A phenylalanine on a β-strand, with a second phenylalanine and two isoleucines nearby, marked the site on the target, a bacterial secretion system C-terminal sorting domain-containing protein. The binder was a 92-residue miniprotein. All structures were computed, and every statement about binding rests on assessing those models rather than on measurement.

Target sequence: MITPNEFAISQNYPNPFNPTTVISFSLPVAGLVNLEVFNINGRNVGSAQDRPLRDGWMEAGQHNITFDGSDLPSGIYFARMTAEDYTQTQKLVLLK

Starting binder sequence: DDDNEYSITFTRDDDGNITAVGKDKDGNDIDIDDLELARRKAVAEGFFESFSEDTAEYDGEEFSDDDNPVALLKLTYDKKSKTVTWRLRKLN

Backbone model:
């Protein structure tokens, strides 16, 4: 039994990645979570076709979500997690 | 030529507030579409929150598929001045 004490988004692994990486985050309490991946133009990208990678209710605990960049060009991207008052962004580096 | 070019500069102040200034090619203040401003602010926050480098520059051409298509000419990030600047060109 491990329940995180804080909201956190971790550095994705692998990074740089080709073409998939795992975005890891922790929730100390259950609640609504939004996780977006966007390019340097601010457009959501990935297999969700301009939609958040995750948007909805999630239980407390440690979470891992796979991001697939197969259809994206090499470059930098941002993963932003929002939950309650927590907002944090991580840089993702795609190297094909 | 250069008539469709504009810039947006996001600055983070000492209190953590982010302000934006749009300029046309002649340096006059301009209004920026609300959706565009929101998207670029999210990217500026990404640079402010996640980059360890002192500066960064990115060139490229980007096509918007909404009502306001623009191309990215240059993006510049400077950690010391806490700025992200976009140079953009409107597309037809």
């Amino acid at each position: 039994m491990i329940t995180p004490n804080e909201f956190a988004i971790s550095q994705n692994y692998p990074n740089p990645f080709n073409p998939t990486t795992v975005i890891s985050f922790s929730l100390p309490v259950a609640g609504l979570v939004n996780l977006e991946v966007f390019n340097i133009n601010g457009r959501n990208v990935g297999s969700a076709q301009d939609r958040p990678l995750r948007d909805g209710w999630m239980e407390a605990g440690q979470h891992n979500i796979t991001f697939d960049g197969s259809d994206l060009p090499s470059g930098i991207y941002f993963a932003r997690m929002t939950a309650e008052d927590y907002t944090q962004t991580q840089k993702l580096v795609l190297l094909k | 030529d250069d008539d469709n070019e504009y810039s947006i500069t996001f600055t983070r102040d000492d209190d953590g507030n982010i302000t934006a200034v749009g300029k046309d090619k002649d340096g006059n203040d301009i209004d920026i579409d609300d959706l565009e401003l929101a998207r670029r602010k999210a990217v500026a926050e990404g640079f402010f929150e996640s980059f360890s480098e002192d500066t960064a520059e990115y060139d490229g051409e980007e096509f918007s598929d909404d009502d306001n298509p623009v191309a990215l000419l240059k993006l510049t990030y400077d950690k010391k001045s806490k700025t992200v600047t976009w140079r953009l060109r409107k597309l037809n």

The starting binder laid its first helix and the following loop across the target's hydrophobic Phe38, Ile40, Ile76 and Phe78, with polar contacts around the rim. Each mutant was compared with the parent sequence, meaning the best design up to that point.

## Mutant 1: F63W and D66G

Both replacements fell in a binder loop, where neither Phe63 nor Asp66 made steady contact with the target. The mutant ranked about level with the parent sequence and was not kept. Trp63 packed against the target's Asn41 and Arg43 and Gly66 made no steady contact, while binder Arg40 lost its hydrogen bond to Asn41. The gain and the loss may have cancelled.

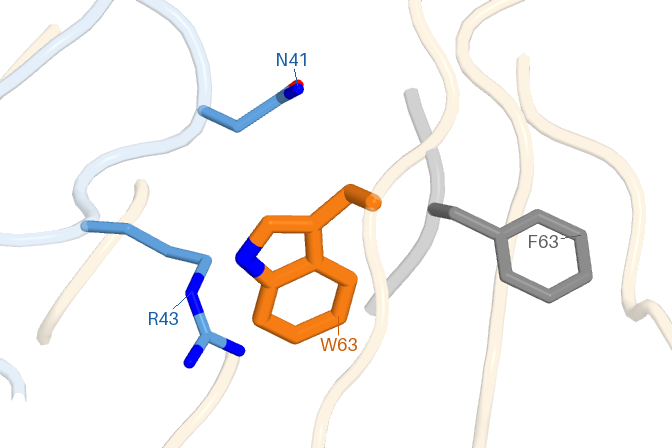
F63W beside target Asn41 and Arg43, with the old side chain in gray, the new one in orange and target residues in blue. Dashes in these pictures mark polar contacts in a single prediction; the discussion ignores those that don't recur across predictions.

## Mutant 2: D34E and V43L

In the binder's first helix, Asp34 had no steady partner, whereas Val43 rested on the target's Phe38 and Ile40. The pair was predicted to bind far worse, and no reliable pose emerged. Leucine may have been too long for the space that valine filled, although the two replacements were not separated.

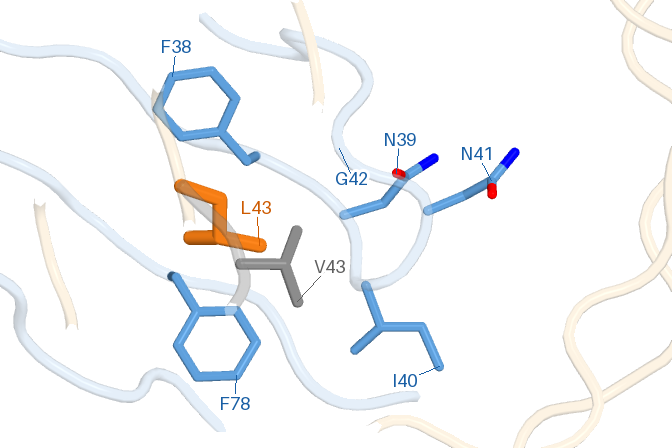
V43L among target Phe38, Ile40 and Phe78.

## Mutant 3: E49N

Binder Glu49, on the same helix, hydrogen-bonded to target Thr89, including its backbone. This single replacement came out far behind in the prediction, and the binder could not be placed with confidence. Asparagine is shorter, uncharged and less suited to a helix, so it probably could not maintain glutamate's hold on the target strand.

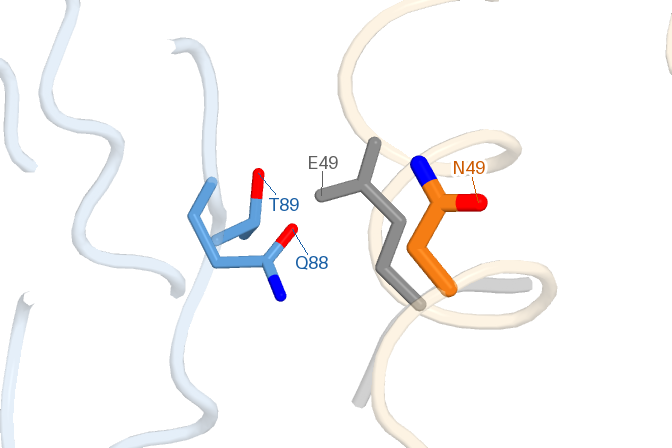
E49N laid onto the earlier design's pose, near target Gln88 and Thr89.

## Mutant 4: R39D and F47W

Binder Arg39 lay against the target's Gly42 and Arg43, bringing like charges together, and binder Phe47 packed on target Ile76 and Phe78. The mutant ranked far worse, with no dependable model of the complex. Any benefit from reversing the charge was apparently outweighed, perhaps because tryptophan crowded the hydrophobic patch, but either replacement could have been responsible.

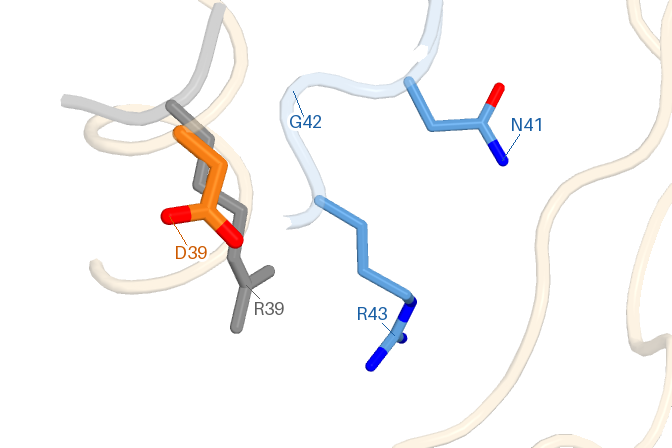
R39D near target Asn41, Gly42 and Arg43.

## Mutant 5: V43N and E62N

These replacements removed binder Val43, which sat on target Phe38 and Ile40, and Glu62, a loop residue without a steady partner. Predicted binding was far worse, and the pose was again uncertain. Burying a polar amide against hydrophobic side chains was the likelier cause. Together with V43L, this suggested a need for a compact, nonpolar residue at position 43, though neither replacement was tested alone.

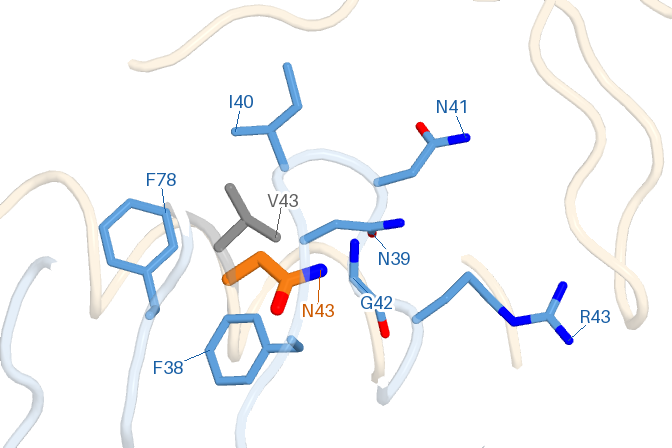
V43N laid onto the earlier design's pose, among target Phe38, Ile40 and Phe78.

## Mutant 6: S50T and F63W

Binder Ser50, late in the helix, touched the target's Gln90 and Lys91, while Phe63 had no steady contact. The mutant came out ahead in the prediction and became the parent sequence. Thr50 kept both contacts and also reached target Thr89. Trp63 had no steady partner in this model, but the backbone of neighbouring Ser64 gained a hydrogen bond to target Arg43. Threonine's extra methyl group plausibly improved packing against the strand, although the loop replacement may have contributed.

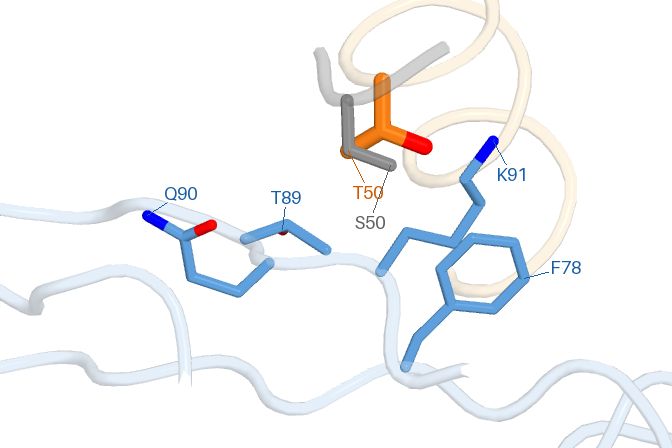
S50T beside target Thr89, Gln90 and Lys91.

## Mutant 7: R39Q

Here a neutral side chain replaced binder Arg39, which lay on target Gly42 and close to the like charge of Arg43. The ranking was essentially unchanged, and the parent sequence stayed. Gln39 touched only Gly42, so relief from repulsion may have been offset by lost packing on Arg43.

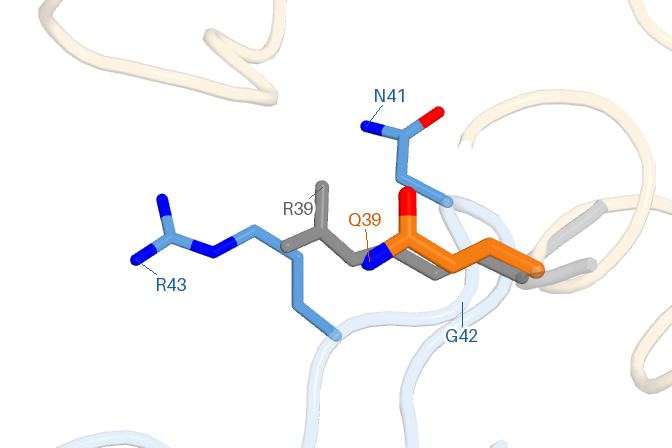
R39Q near target Gly42 and Arg43.

## Mutant 8: L75F

Leu75, on the binder's fourth strand, packed against target Ile40. With phenylalanine there, the binder was predicted to bind worse. Phe75 still touched Ile40, so the contacts did not explain the decline. The rigid ring may have fitted less well within the binder itself.

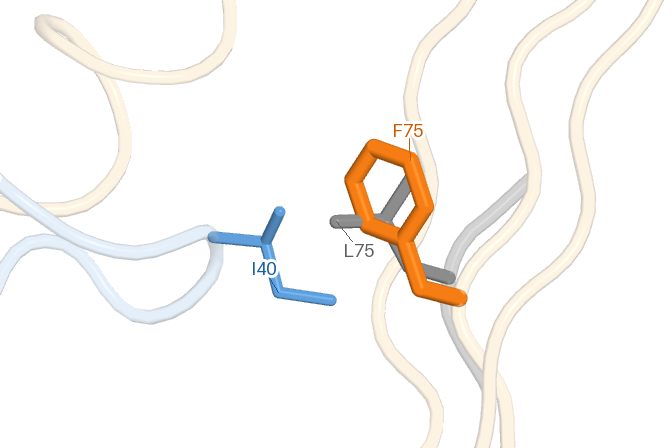
L75F beside target Ile40.

## Mutant 9: R39K and F51H

Binder Arg39 touched target Gly42 and Arg43, and Phe51, just past the helix, lay on target Ile76, Phe78 and Lys91. This combination ranked worse than the parent sequence. Lys39 retained only Gly42, and His51 traded the packing for a hydrogen bond to Lys91. Because glutamine had shed the same contact at position 39 without penalty, lost hydrophobic packing at position 51 was the more probable cause.

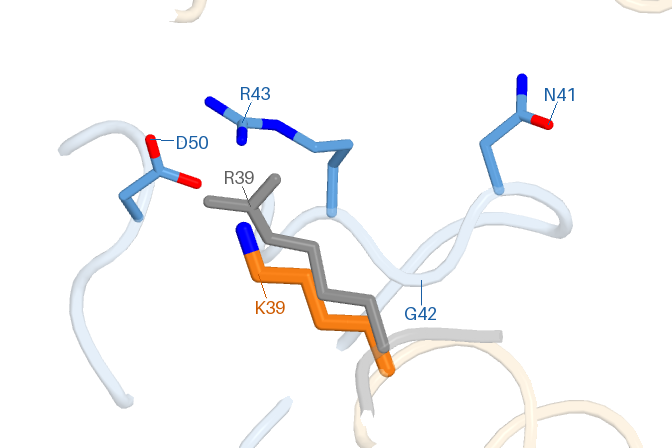
R39K near target Gly42, Arg43 and Asp50.

## Mutant 10: R40N

In the parent sequence, binder Arg40 only grazed target Asn41. The mutant came out level in the prediction and was not carried forward. Asn40 made similarly faint contact. Elsewhere, binder Arg39 gained a salt bridge to target Asp50, and binder Ser64 lost its backbone hydrogen bond to target Arg43. Position 40 seemed to contribute little.

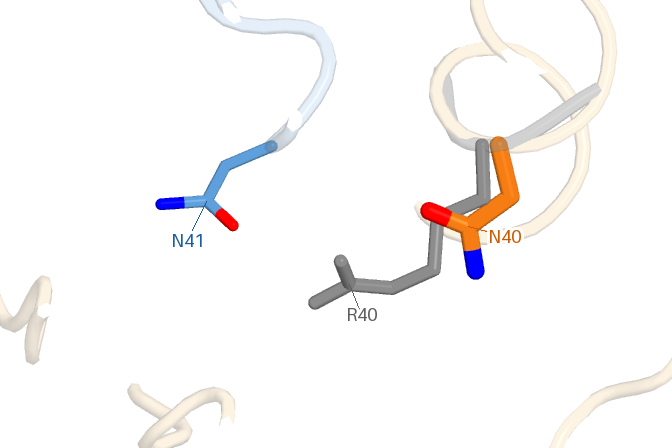
R40N beside target Asn41.

## Mutant 11: E49N and T50D

Binder Glu49 hydrogen-bonded to target Thr89, and Thr50 packed along target Thr89, Gln90 and Lys91. Replacing both left the mutant far behind in the prediction. Asn49 merely brushed target Gln88, and Asp50 held no steady contact. Although binder Val43 gained target Phe78, binder Glu45 lost its salt bridge to target Arg80, and binder Phe51 left Ile76 and Phe78. This end of the helix appeared to have loosened. E49N had been very damaging alone, so the effect of T50D remained unclear.

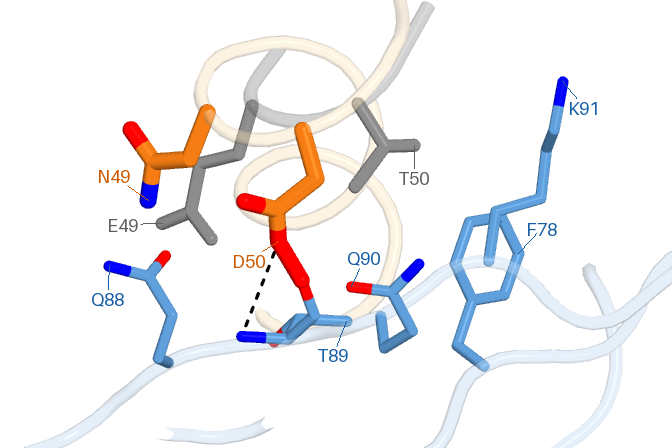
T50D and E49N near target Gln88, Thr89, Gln90 and Lys91.

## Mutant 12: G46A

Gly46, within the binder helix, made only marginal contact with target Phe78 and Thr89. The alanine mutant was predicted to bind better and became the parent sequence. Ala46 packed on target Phe38 and Phe78, while binder Ala42 lost its contact with Phe38 and binder Ser64 its bond to target Arg43. The methyl group probably filled a small gap over the aromatic rings, and alanine also stabilises helices better than glycine.

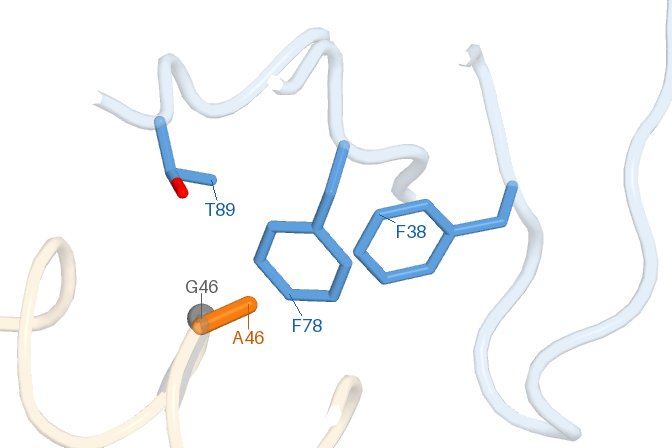
G46A beside target Phe38, Phe78 and Thr89.

## Mutant 13: A46I and Y58I

Binder Ala46 sat on target Phe38 and Phe78, and Tyr58, on the binder's third strand, covered target Ile40 and Ile76. With isoleucine at both positions the design ranked far worse and had no trustworthy pose. A gap suited to a methyl group may have been too small for isoleucine, but removing the tyrosine ring could also have mattered.

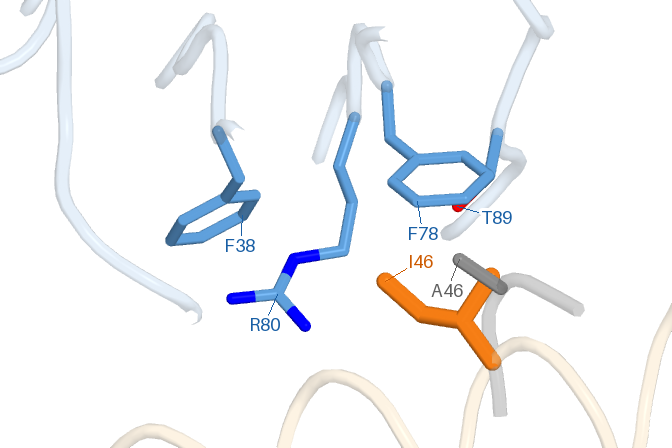
A46I among target Phe38, Phe78, Arg80 and Thr89.

## Mutant 14: E49N and F51Q

The replaced binder residues were Glu49, hydrogen-bonded to target Thr89, and Phe51, packed on target Ile76, Phe78 and Lys91. The prediction put this mutant far behind. Asn49 had no steady partner, and Gln51, like histidine earlier, only hydrogen-bonded to Lys91. The backbone of binder Glu61 gained a hydrogen bond to target Asn41, but binder Arg40 and Trp63 lost that residue, and binder Tyr58 left target Ile40. E49N could have accounted for the result, with the missing ring possibly adding to it.

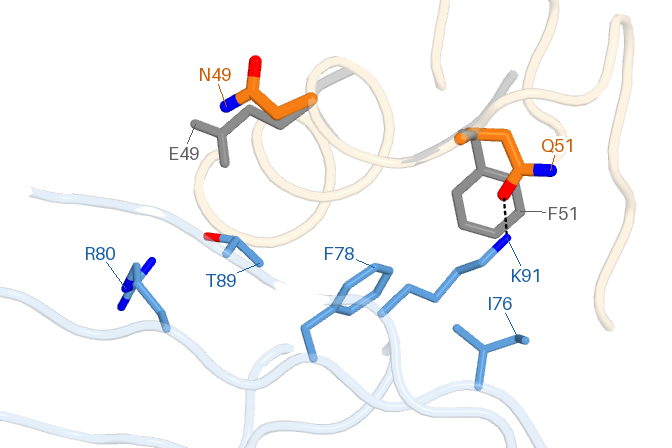
F51Q and E49N near target Ile76, Phe78, Thr89 and Lys91.

## Mutant 15: F51Y and W86Y

Binder Phe51 lay on target Ile76, Phe78 and Lys91, while Trp86, on the binder's fifth strand, hydrogen-bonded to the backbone of target Ile40. The double mutant ranked better and became the parent sequence. Tyr51 still packed on Phe78 and Lys91, though not on Ile76, and Tyr86 preserved the backbone bond. Binder Trp63 and Leu75 lost their packing on target Arg43 and Ile40, respectively. Each tyrosine retained much of its predecessor's role, but the contacts did not account for the gain, and neither could be credited alone.

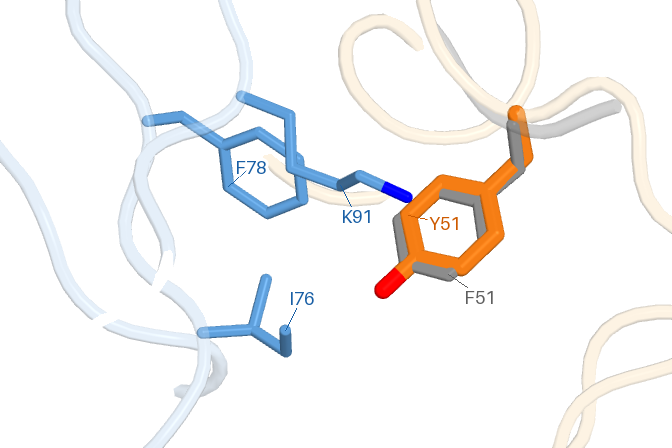
F51Y beside target Ile76, Phe78 and Lys91.

## Mutant 16: A42V and L75D

Binder Ala42 formed a backbone hydrogen bond with target Arg80, and Leu75 lay only lightly against target Ile40. This mutant was predicted to bind far worse. Val42 packed on target Phe38, Asp75 stayed at the fringe of Ile40, and binder Thr50 gained target Lys91. However, binder Tyr86 lost its bond to Ile40, and binder Arg39 its packing on target Arg43. A charge in a hydrophobic strand position may have disturbed the binder's sheet, or the branched valine may have strained the helix.

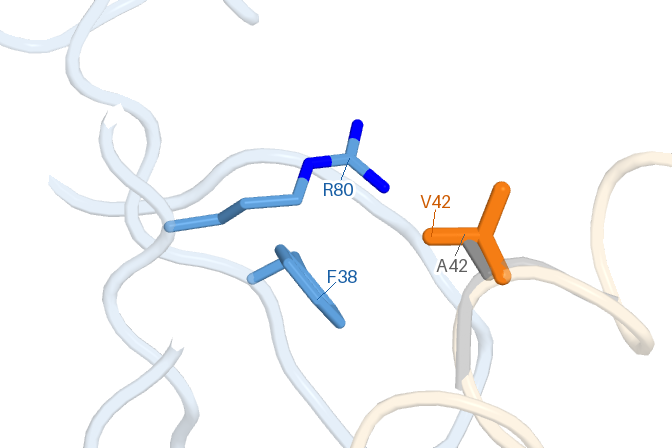
A42V near target Phe38 and Arg80.

## The resulting design

The best design was mutant 15, which carried G46A, S50T, F51Y, F63W and W86Y. It ranked far better than the starting binder, and its interface was predicted with confidence.

Final binder sequence: DDDNEYSITFTRDDDGNITAVGKDKDGNDIDIDDLELARRKAVAEAFFETYSEDTAEYDGEEWSDDDNPVALLKLTYDKKSKTVTYRLRKLN

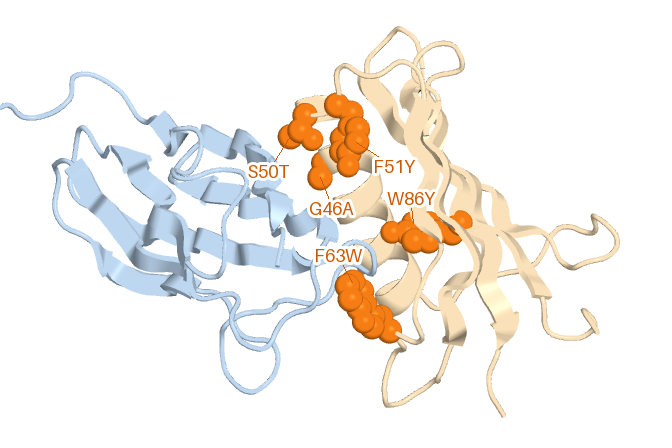
The whole final complex, with the target in pale blue, the binder in pale orange and side chains that differ from the start as orange spheres.

## What the predictions favored

The predictions favored a helix that covered the target's Phe38, Ile40 and Phe78 with closely fitted nonpolar side chains: binder Val43, Ala46 and Phe47. Mutants with bulkier residues at these positions, or a polar one at 43, ranked far worse, though each carried a second replacement. Binder position 51 suited phenylalanine or tyrosine, packed on target Phe78 and Lys91, rather than histidine or glutamine. From the binder's sheet, Tyr58 covered target Ile76, Leu72 touched target Ile40 and Asn41, and Tyr86 hydrogen-bonded to the Ile40 backbone. Leucine was preferred at binder position 75, where phenylalanine ranked worse and aspartate appeared in a far worse mutant.

At the rim, the models favored long acidic side chains, with binder Glu45 and Glu49 pairing with target Arg80, and binder Glu53 with target Lys91. Glu49 also hydrogen-bonded to target Thr89, beside the packing of binder Thr50, while binder Trp63 lay on target Asn39, Asn41 and Pro73. Binder positions 39 and 40 tolerated neutral amides. The clearest change to avoid was shortening Glu49 to asparagine, as every mutant carrying it was predicted to bind far worse.